# Nanobody mutations against a Sphingomonas DUF2314 protein

The target was a DUF2314 domain-containing protein from an unclassified Sphingomonas.

Target sequence (possibly a single domain): MEAVNWSLDDGEELAALYPKTFLIAPRETRVRLEPGEYAKAIFRFPSAQHENGEAVERMWLIVHSNDNGRYIGRLANEPASKPDDLRLAHGAWIEFEARHIINWENASEESRAAVENPDADFWTGV

Starting nanobody, numbered sequentially rather than by an antibody scheme: QVQLQESGGGLVQAGGSLRLSCAVSGITRPILFMYWYRQAPGKQRELVAIIQYSGKAYYADSAKGRFTISRDNTKNTVYLQMDNLKPEDTAVYYCNADDSIDEYWGQGTQVTVSS

In silico complex, binder last:
């Protein structure tokens, strides 16, 4: 697997730096997300649309697996800026950790179905 | 300075309907996601619905089938149509929005559903 050229900001570090304005759920909660639940993370990626060549975007992931706060999930939205690396797109597989999670939401029937079927309409657009 | 202004809350009888609006002013980039959250007394804030710039919507299970989120990108406004309201829907409803860089919250609007 080729290395990716995007990164995720450390939300625990941001919460520590800005404790009154950057609030995240307790780590206990962020290590216990289940398949189908949503995780929000801050992505940094190269993009020619920005003057400094870098986009920073909050994006949502659907959790597919959790190994003690080490997650694999899929990108649930398209980036607003065009990434230089087009692999960063809706449905992309993303590895992340509890420290990257800045918000979360409960699973829905749709997101659970999307986890169980990689060809679900959610991923294919049909 | 970015401001989110909710409106449309109030008192309604069970089975009734309300339409919430949230207008975003002062923003210079496209709003990527717009959200409705709610918080009942003594409970944690919970997501009700999300709408993407494209108009694609996602709903919490508690809202699915009764609530409809929509947006008008030319007015930077998000709406929540709430039908068949129940006393359990009583809460302060908050508008939330983000662009690619920043996140913004409204002050909230009270919805009270009497039995």
């Amino acid at each position: 697997m080729e290395a990716v050229n995007w990164s995720l900001d450390d939300g625990e570090e941001l919460a520590a730096l800005y404790p009154k304005t950057f609030l995240i759920a307790p780590r206990e909660t962020r290590v216990r997300l289940e398949p189908g639940e949503y995780a929000k993370a801050i992505f940094r990626f190269p993009s020619a649309q920005h003057e400094n060549g870098e986009a920073v975007e909050r994006m949502w992931l659907i959790v597919h697996s959790n190994d003690n706060g080490r997650y694999i999930g899929r990108l649930a939205n398209e980036p607003a800026s065009k990434p230089d690396d087009l692999r960063l797109a809706h449905g992309a597989w993303i590895e992340f950790e509890a420290r990257h999670i800045i918000n979360w939401e409960n699973a829905s029937e749709e997101s659970r179905a999307a986890v169980e079927n990689p060809d679900a309409d959610f991923w294919t657009g049909v | 300075q970015v401001q989110l202004q909710e409106s449309g809350g109030g008192l309604v009888q069970a089975g009734g309907s309300l339409r919430l609006s949230c207008a975003v002013s002062g923003i210079t980039r496209p709003i990527l996601f717009m959200y409705w959250y709610r918080q009942a007394p003594g409970k944690q804030r919970e997501l009700v619905a999300i709408i993407q710039y494209s108009g694609k919507a996602y709903y919490a299970d508690s809202a699915k089938g009764r609530f409809t989120i929509s947006r008008d990108n030319t007015k930077n406004t998000v709406y929540l149509q709430m039908d068949n309201l129940k006393p359990e829907d009583t809460a302060v409803y908050y508008c939330n929005a983000d662009d690619s860089i920043d996140e913004y919250w409204g002050q909230g609007t009270q919805v009270t559903v009497s039995s």

All structures and effects below were predicted, not measured, and real binding may differ.

## Step 1: F33N

The first mutation replaced Phe33 in CDR1 of the starting nanobody, which had no reliable pose and thus no assignable contacts. The modelled interface improved greatly, and the variant became the parent. Asn33 hydrogen-bonded to the target's Asn77 and to the backbone of target Arg58. A small amide probably anchored the loop through polar groups that a phenyl ring cannot pair with.

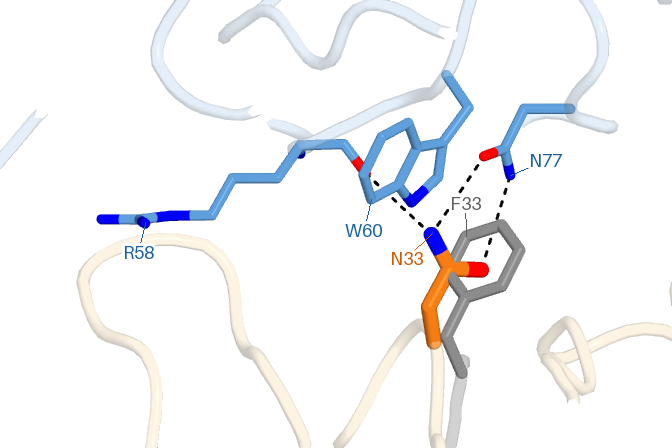
F33N near target Arg58, Trp60 and Asn77, with the old side chain gray, the new one orange and target residues blue. Dashes in these pictures mark polar contacts in a single prediction; the description keeps to bonds found in a majority of the models.

## Step 2: K56Q

Lys56 in CDR2, which rested against the target's His90, was changed to glutamine. The modelled interface deteriorated sharply, and the parent was kept. The variant had no dependable pose to inspect, but losing a long, positive side chain near the target's acidic Glu78 was a plausible cause.

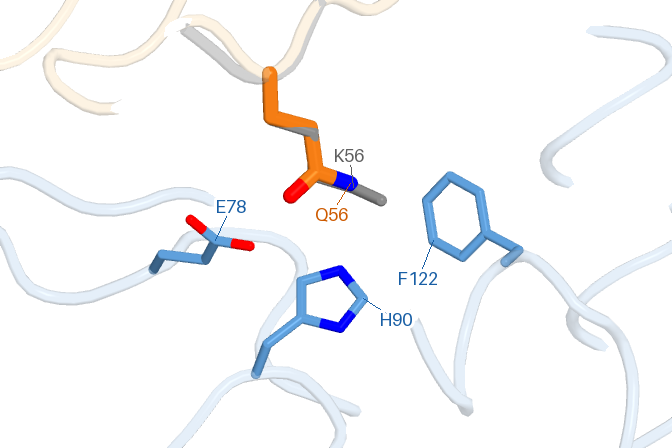
K56Q laid onto the parent's pose, with target Glu78, His90 and Phe122.

## Step 3: Y59H

Histidine replaced Tyr59, a CDR2 residue that only grazed the target's Ser108. The modelled interface was essentially unchanged, so the parent stayed. His59 made no persistent contact, and the salt bridge from binder Lys64 to target Glu110 disappeared. Neither interaction seemed essential.

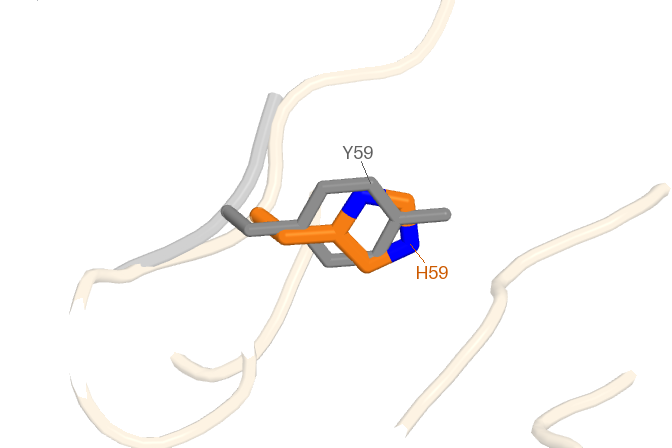
Y59H, with no target residue near enough to draw.

## Step 4: Y58R

Tyr58 in CDR2 was mutated to arginine. It had packed against the target's Ala76 and Phe122 and hydrogen-bonded to His90 and the Ala76 backbone. This time the modelled interface improved, giving a new parent. The binder's Arg58 lay against target Tyr38, while the backbone of binder Asp99 gained a hydrogen bond to the target's own Arg58. Arginine can pair well with aromatic rings, but with so much given up, the contacts did not clearly explain the gain.

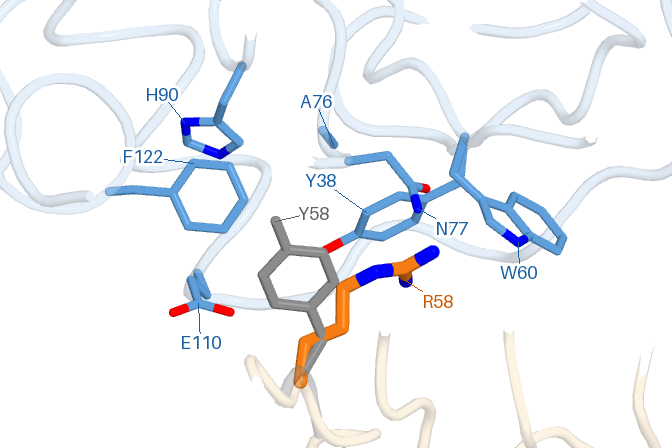
Y58R among target residues including Tyr38, Ala76, His90 and Phe122.

## Step 5: N33F, S100P and E103F

This step combined N33F in CDR1 with S100P and E103F in CDR3. Asn33 had bonded to target Asn77 and the Arg58 backbone, Ser100 had touched target Val56, and Glu103 had formed salt bridges with target Lys40 and Arg58, also packing against the latter.

A large deterioration of the modelled interface followed, and the mutations were discarded. No credible pose remained. Restoring Phe33 might have been enough, but proline also constrains the backbone and Phe103 cannot form salt bridges, so the effects were inseparable.

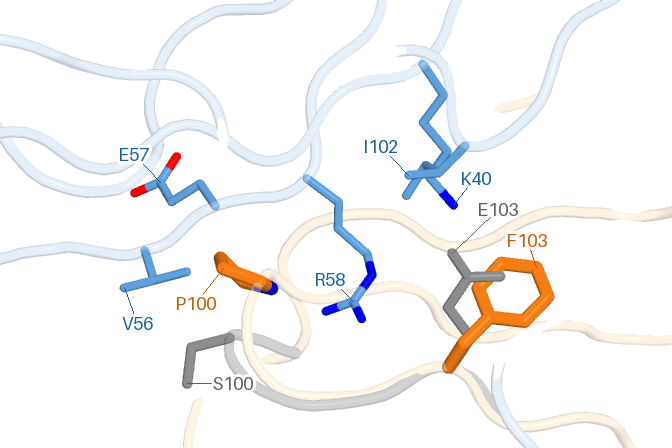
S100P and E103F laid onto the parent's pose, near target Lys40, Val56, Glu57 and Arg58.

## Step 6: S100R

Ser100, the CDR3 residue beside target Val56, was changed on its own to arginine. The modelled interface deteriorated markedly, leaving the parent in place. Arg100 still touched Val56, but target Arg58 lost its hydrogen bond to the binder's Asp99 backbone and its packing with Glu103. A bulky cation close to that arginine may have unsettled the loop.

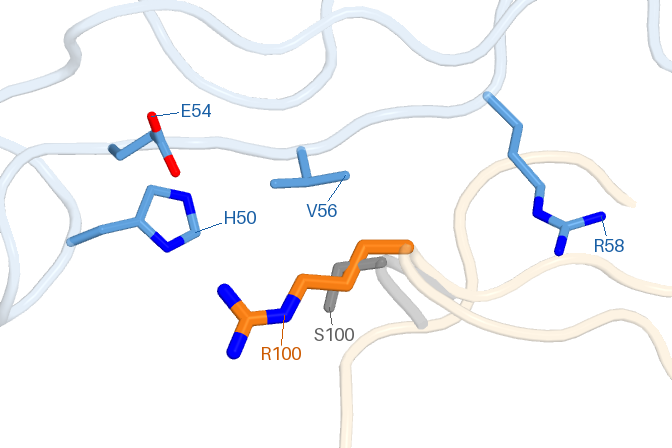
S100R with target His50, Glu54, Val56 and Arg58.

## Step 7: L32T, K56R and A57T

L32T in CDR1 was paired with K56R and A57T in CDR2. Leu32 had packed against target Glu57, Lys56 now only brushed target Glu78 and Val126, and Ala57 had no lasting contact. Together the mutations improved the modelled interface, and all three were carried forward.

Thr32 reached target Ala80 as well as Glu57. Arg56 formed a salt bridge with target Glu78 and leaned on His90, while binder Ser54 also came to rest on Glu78. Thr57 made no steady contact. The salt bridge was an attractive explanation, although no mutation was tested alone.

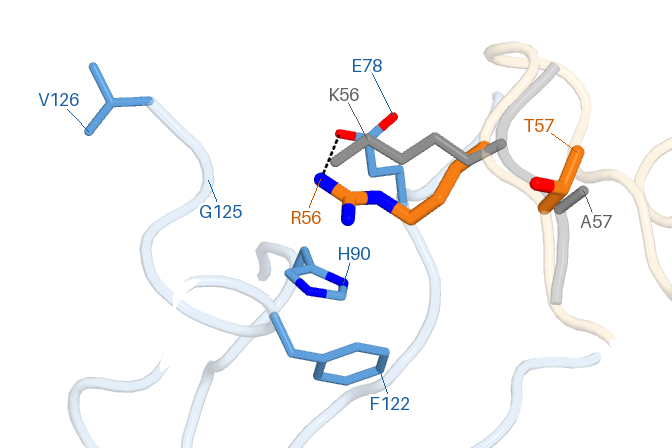
K56R and A57T near target residues including Glu78, His90 and Val126.

## Step 8: R58Y

The binder's Arg58, which lay against target Tyr38, was reverted to tyrosine. The modelled interface held about level, and the parent retained arginine. Tyr58 also packed against Tyr38 instead of regaining its earlier contacts. Either large side chain apparently served here, so arginine's earlier advantage seemed to depend on the surrounding residues.

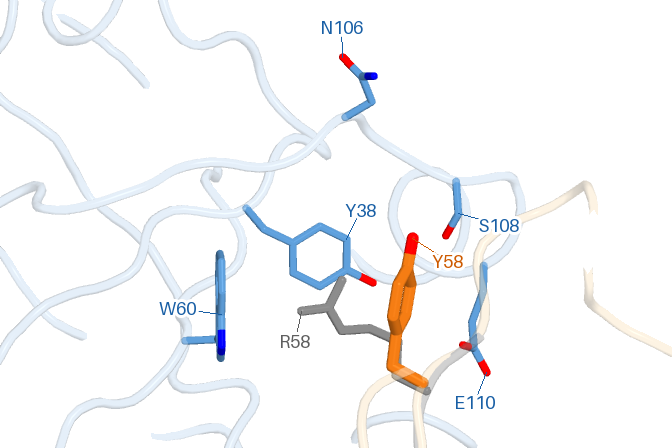
R58Y with target residues including Tyr38, Trp60 and Glu110.

## Step 9: Y53A

Tyr53 in CDR2, in contact with target Ala80, was trimmed to alanine. No appreciable change in the modelled interface resulted, and the mutation was not adopted. Ala53 still touched Ala80, suggesting that the aromatic ring added little.

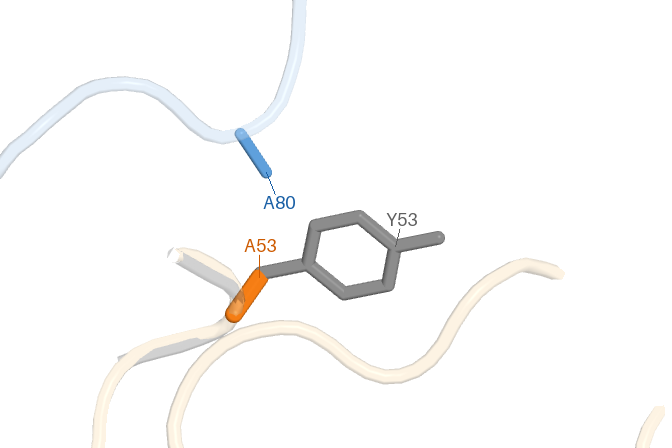
Y53A beside target Ala80.

## Step 10: D102Q

Glutamine replaced Asp102, a CDR3 residue that only skimmed target Arg58. The modelled interface neither improved nor deteriorated noticeably, so the parent stood. Gln102 was equally peripheral, and the backbones of binder Asp99 and Ser100 lost their hydrogen bonds to that arginine. Those bonds and the negative charge appeared dispensable.

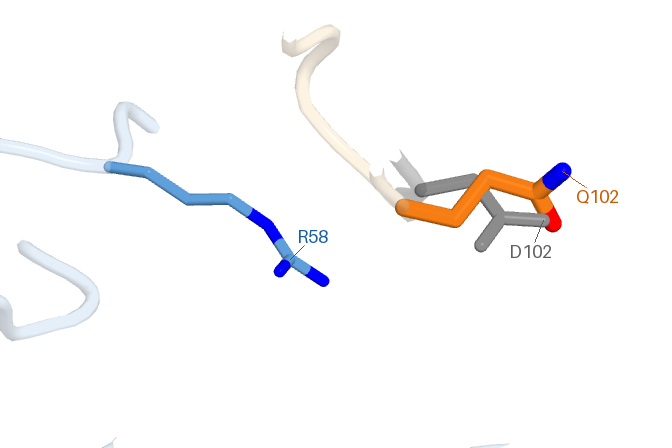
D102Q beside target Arg58.

## Step 11: I101V

Ile101 in CDR3, whose backbone hydrogen-bonded to target Arg58, was shortened to valine. The modelled interface stayed much the same, and isoleucine was kept. Val101 preserved the bond, although those from binder Asp99 and Ser100 were again absent. A main-chain contact would be expected to tolerate such a conservative change.

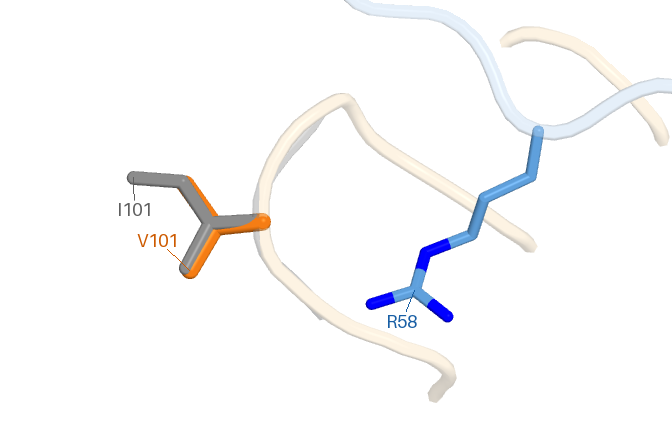
I101V beside target Arg58.

## Step 12: Y35L

Tyr35 in CDR1 was changed to leucine. It had hydrogen-bonded to the target's Lys40 and Trp60 and packed against the tryptophan. The modelled interface deteriorated, and the variant was dropped. Leu35 scarcely reached Trp60 and had no hydroxyl for either bond, which probably accounted for the loss.

Other binder contacts shifted too. Thr32 gained a hydrogen bond to target Glu57 but left Ala80, and the binder's Arg58 reached target Phe122. Ser54 no longer packed against target Glu78, and Asp99 lost its backbone bond to target Arg58.

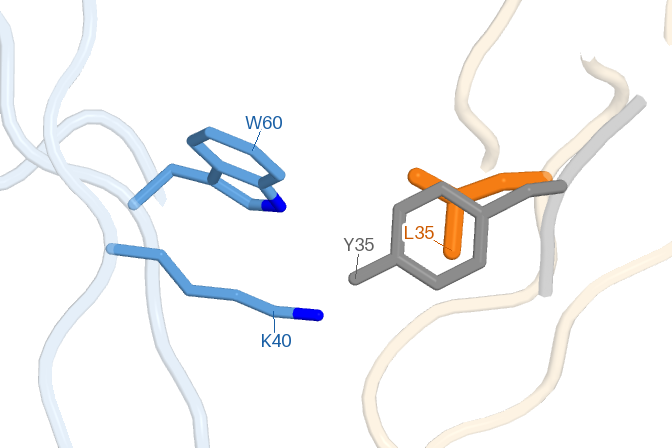
Y35L with target Lys40 and Trp60.

## Step 13: N33F

Asn33 in CDR1, still bonded to target Asn77 and the Arg58 backbone, was reverted alone to phenylalanine. The modelled interface deteriorated severely, so asparagine remained. Phe33 packed against target Trp60 and Asn77 but made neither hydrogen bond. In CDR2, Ile50 lost contact with target Trp60, Tyr53 left target Ala80, and Gln52 lost its bond to the target's Ala76 backbone. The ring likely both removed a polar anchor and pushed the neighbouring loop aside.

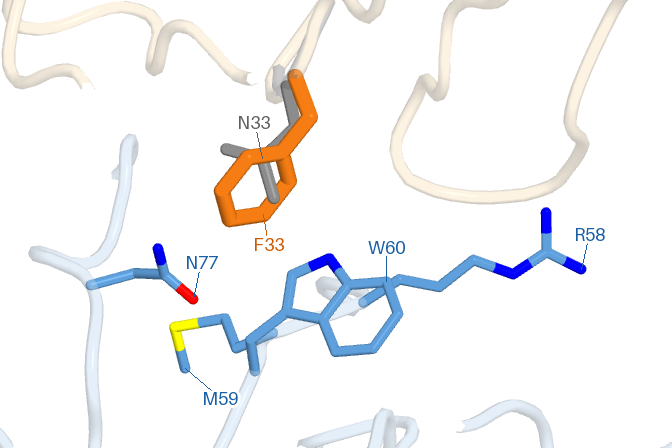
N33F with target Arg58, Met59, Trp60 and Asn77.

## Step 14: Y53Q

Tyr53, the CDR2 residue on target Ala80, was next replaced by glutamine. This left the modelled interface comparable to that of the parent, which was retained. Gln53 kept the contact, while framework Asp61 stopped packing against target Glu109. As with alanine, side-chain identity seemed to matter little here.

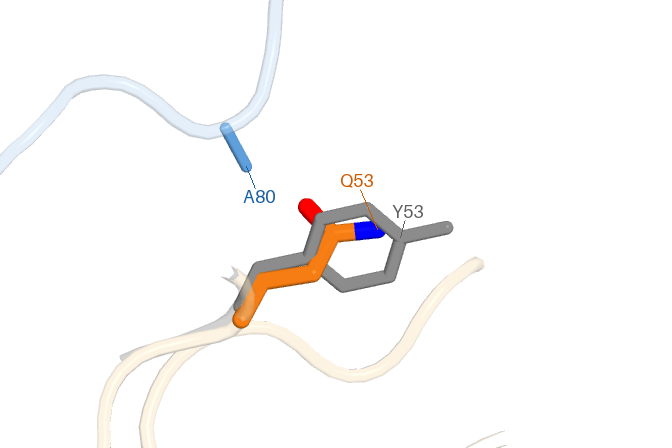
Y53Q beside target Ala80.

## Step 15: D102K

The charge of Asp102, in marginal contact with target Arg58, was reversed by mutation to lysine. The modelled interface showed no real shift, and the parent was unchanged. Lys102 also just brushed that arginine, which again lost its bonds to the binder's Asp99 and Ser100 backbones. The side chain probably lay too far out for its charge to matter.

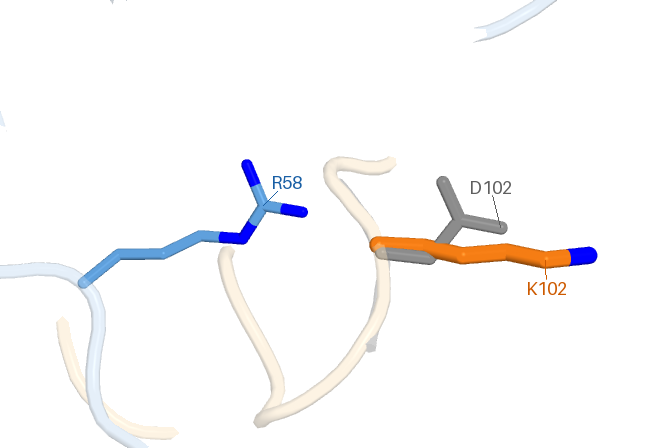
D102K beside target Arg58.

## Step 16: R56L, R58H and S100I

R56L and R58H in CDR2 were combined with S100I in CDR3. Arg56 had paired with target Glu78 and touched His90, the binder's Arg58 had lain against target Tyr38, and Ser100 had touched target Val56 and bonded through its backbone to target Arg58. The modelled interface deteriorated greatly, and none was kept.

Leu56 contacted Glu78 and His90 without a salt bridge, His58 only grazed target Tyr38 and Glu110, and Ile100 touched Val56 but lacked the backbone bond. Binder Tyr37 gained a hydrogen bond to target Glu105, whereas Thr32 left target Glu57, Ile50 left target Trp60, and Asp99 lost its backbone bond. Lost charge at position 56 and added bulk at 100 both fitted earlier results, but neither was isolated.

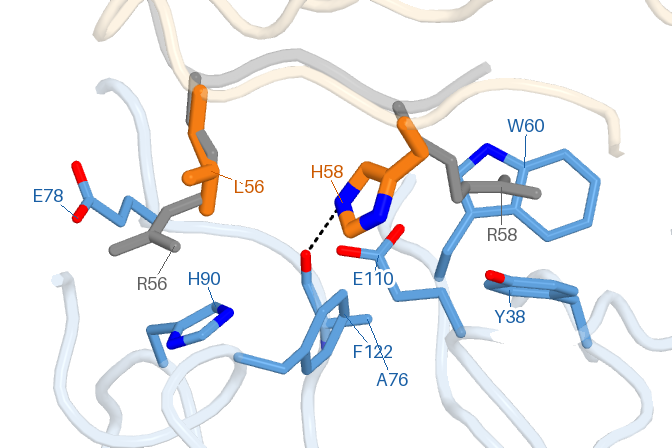
R56L and R58H among target residues including Tyr38, Glu78, His90 and Glu110.

## What the predictions favor for this target

The best design came from step 7 and carried L32T, F33N, K56R, A57T and Y58R. Its modelled interface was confidently predicted and greatly improved over the start.

Final sequence: QVQLQESGGGLVQAGGSLRLSCAVSGITRPITNMYWYRQAPGKQRELVAIIQYSGRTRYADSAKGRFTISRDNTKNTVYLQMDNLKPEDTAVYYCNADDSIDEYWGQGTQVTVSS

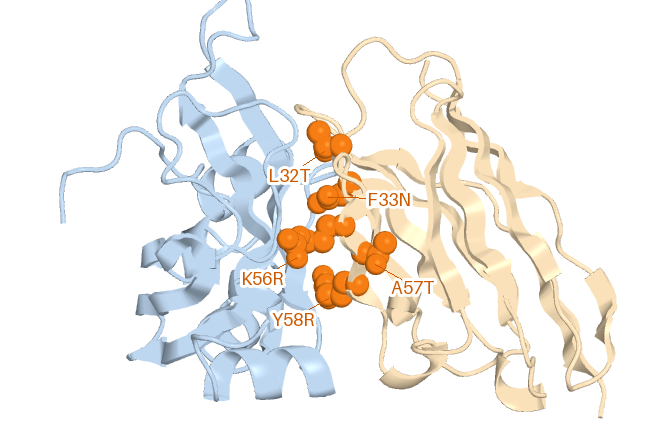
The final complex, with the target pale blue, the binder pale orange and side chains that differ from the start as orange spheres.

The predictions favored a polar anchor in CDR1: Asn33 bonding to target Asn77 and the Arg58 backbone, and Tyr35 engaging target Lys40 and Trp60. In CDR2 they favored a long, positive residue at position 56, near target Glu78 and His90, and accepted arginine or tyrosine at 58, against target Tyr38. In CDR3 they favored a small serine at 100, beside target Val56.

Binder Asp98 and Glu103 formed salt bridges with target Lys40, and Gln52 and Ser54 hydrogen-bonded to the target loop around Glu78, but none was varied alone. Binder positions 53, 59, 101 and 102 tolerated the substitutions tried. The changes to avoid, by these predictions, were phenylalanine at 33, leucine at 35, loss of the positive charge at 56 and arginine, or perhaps any bulky residue, at 100.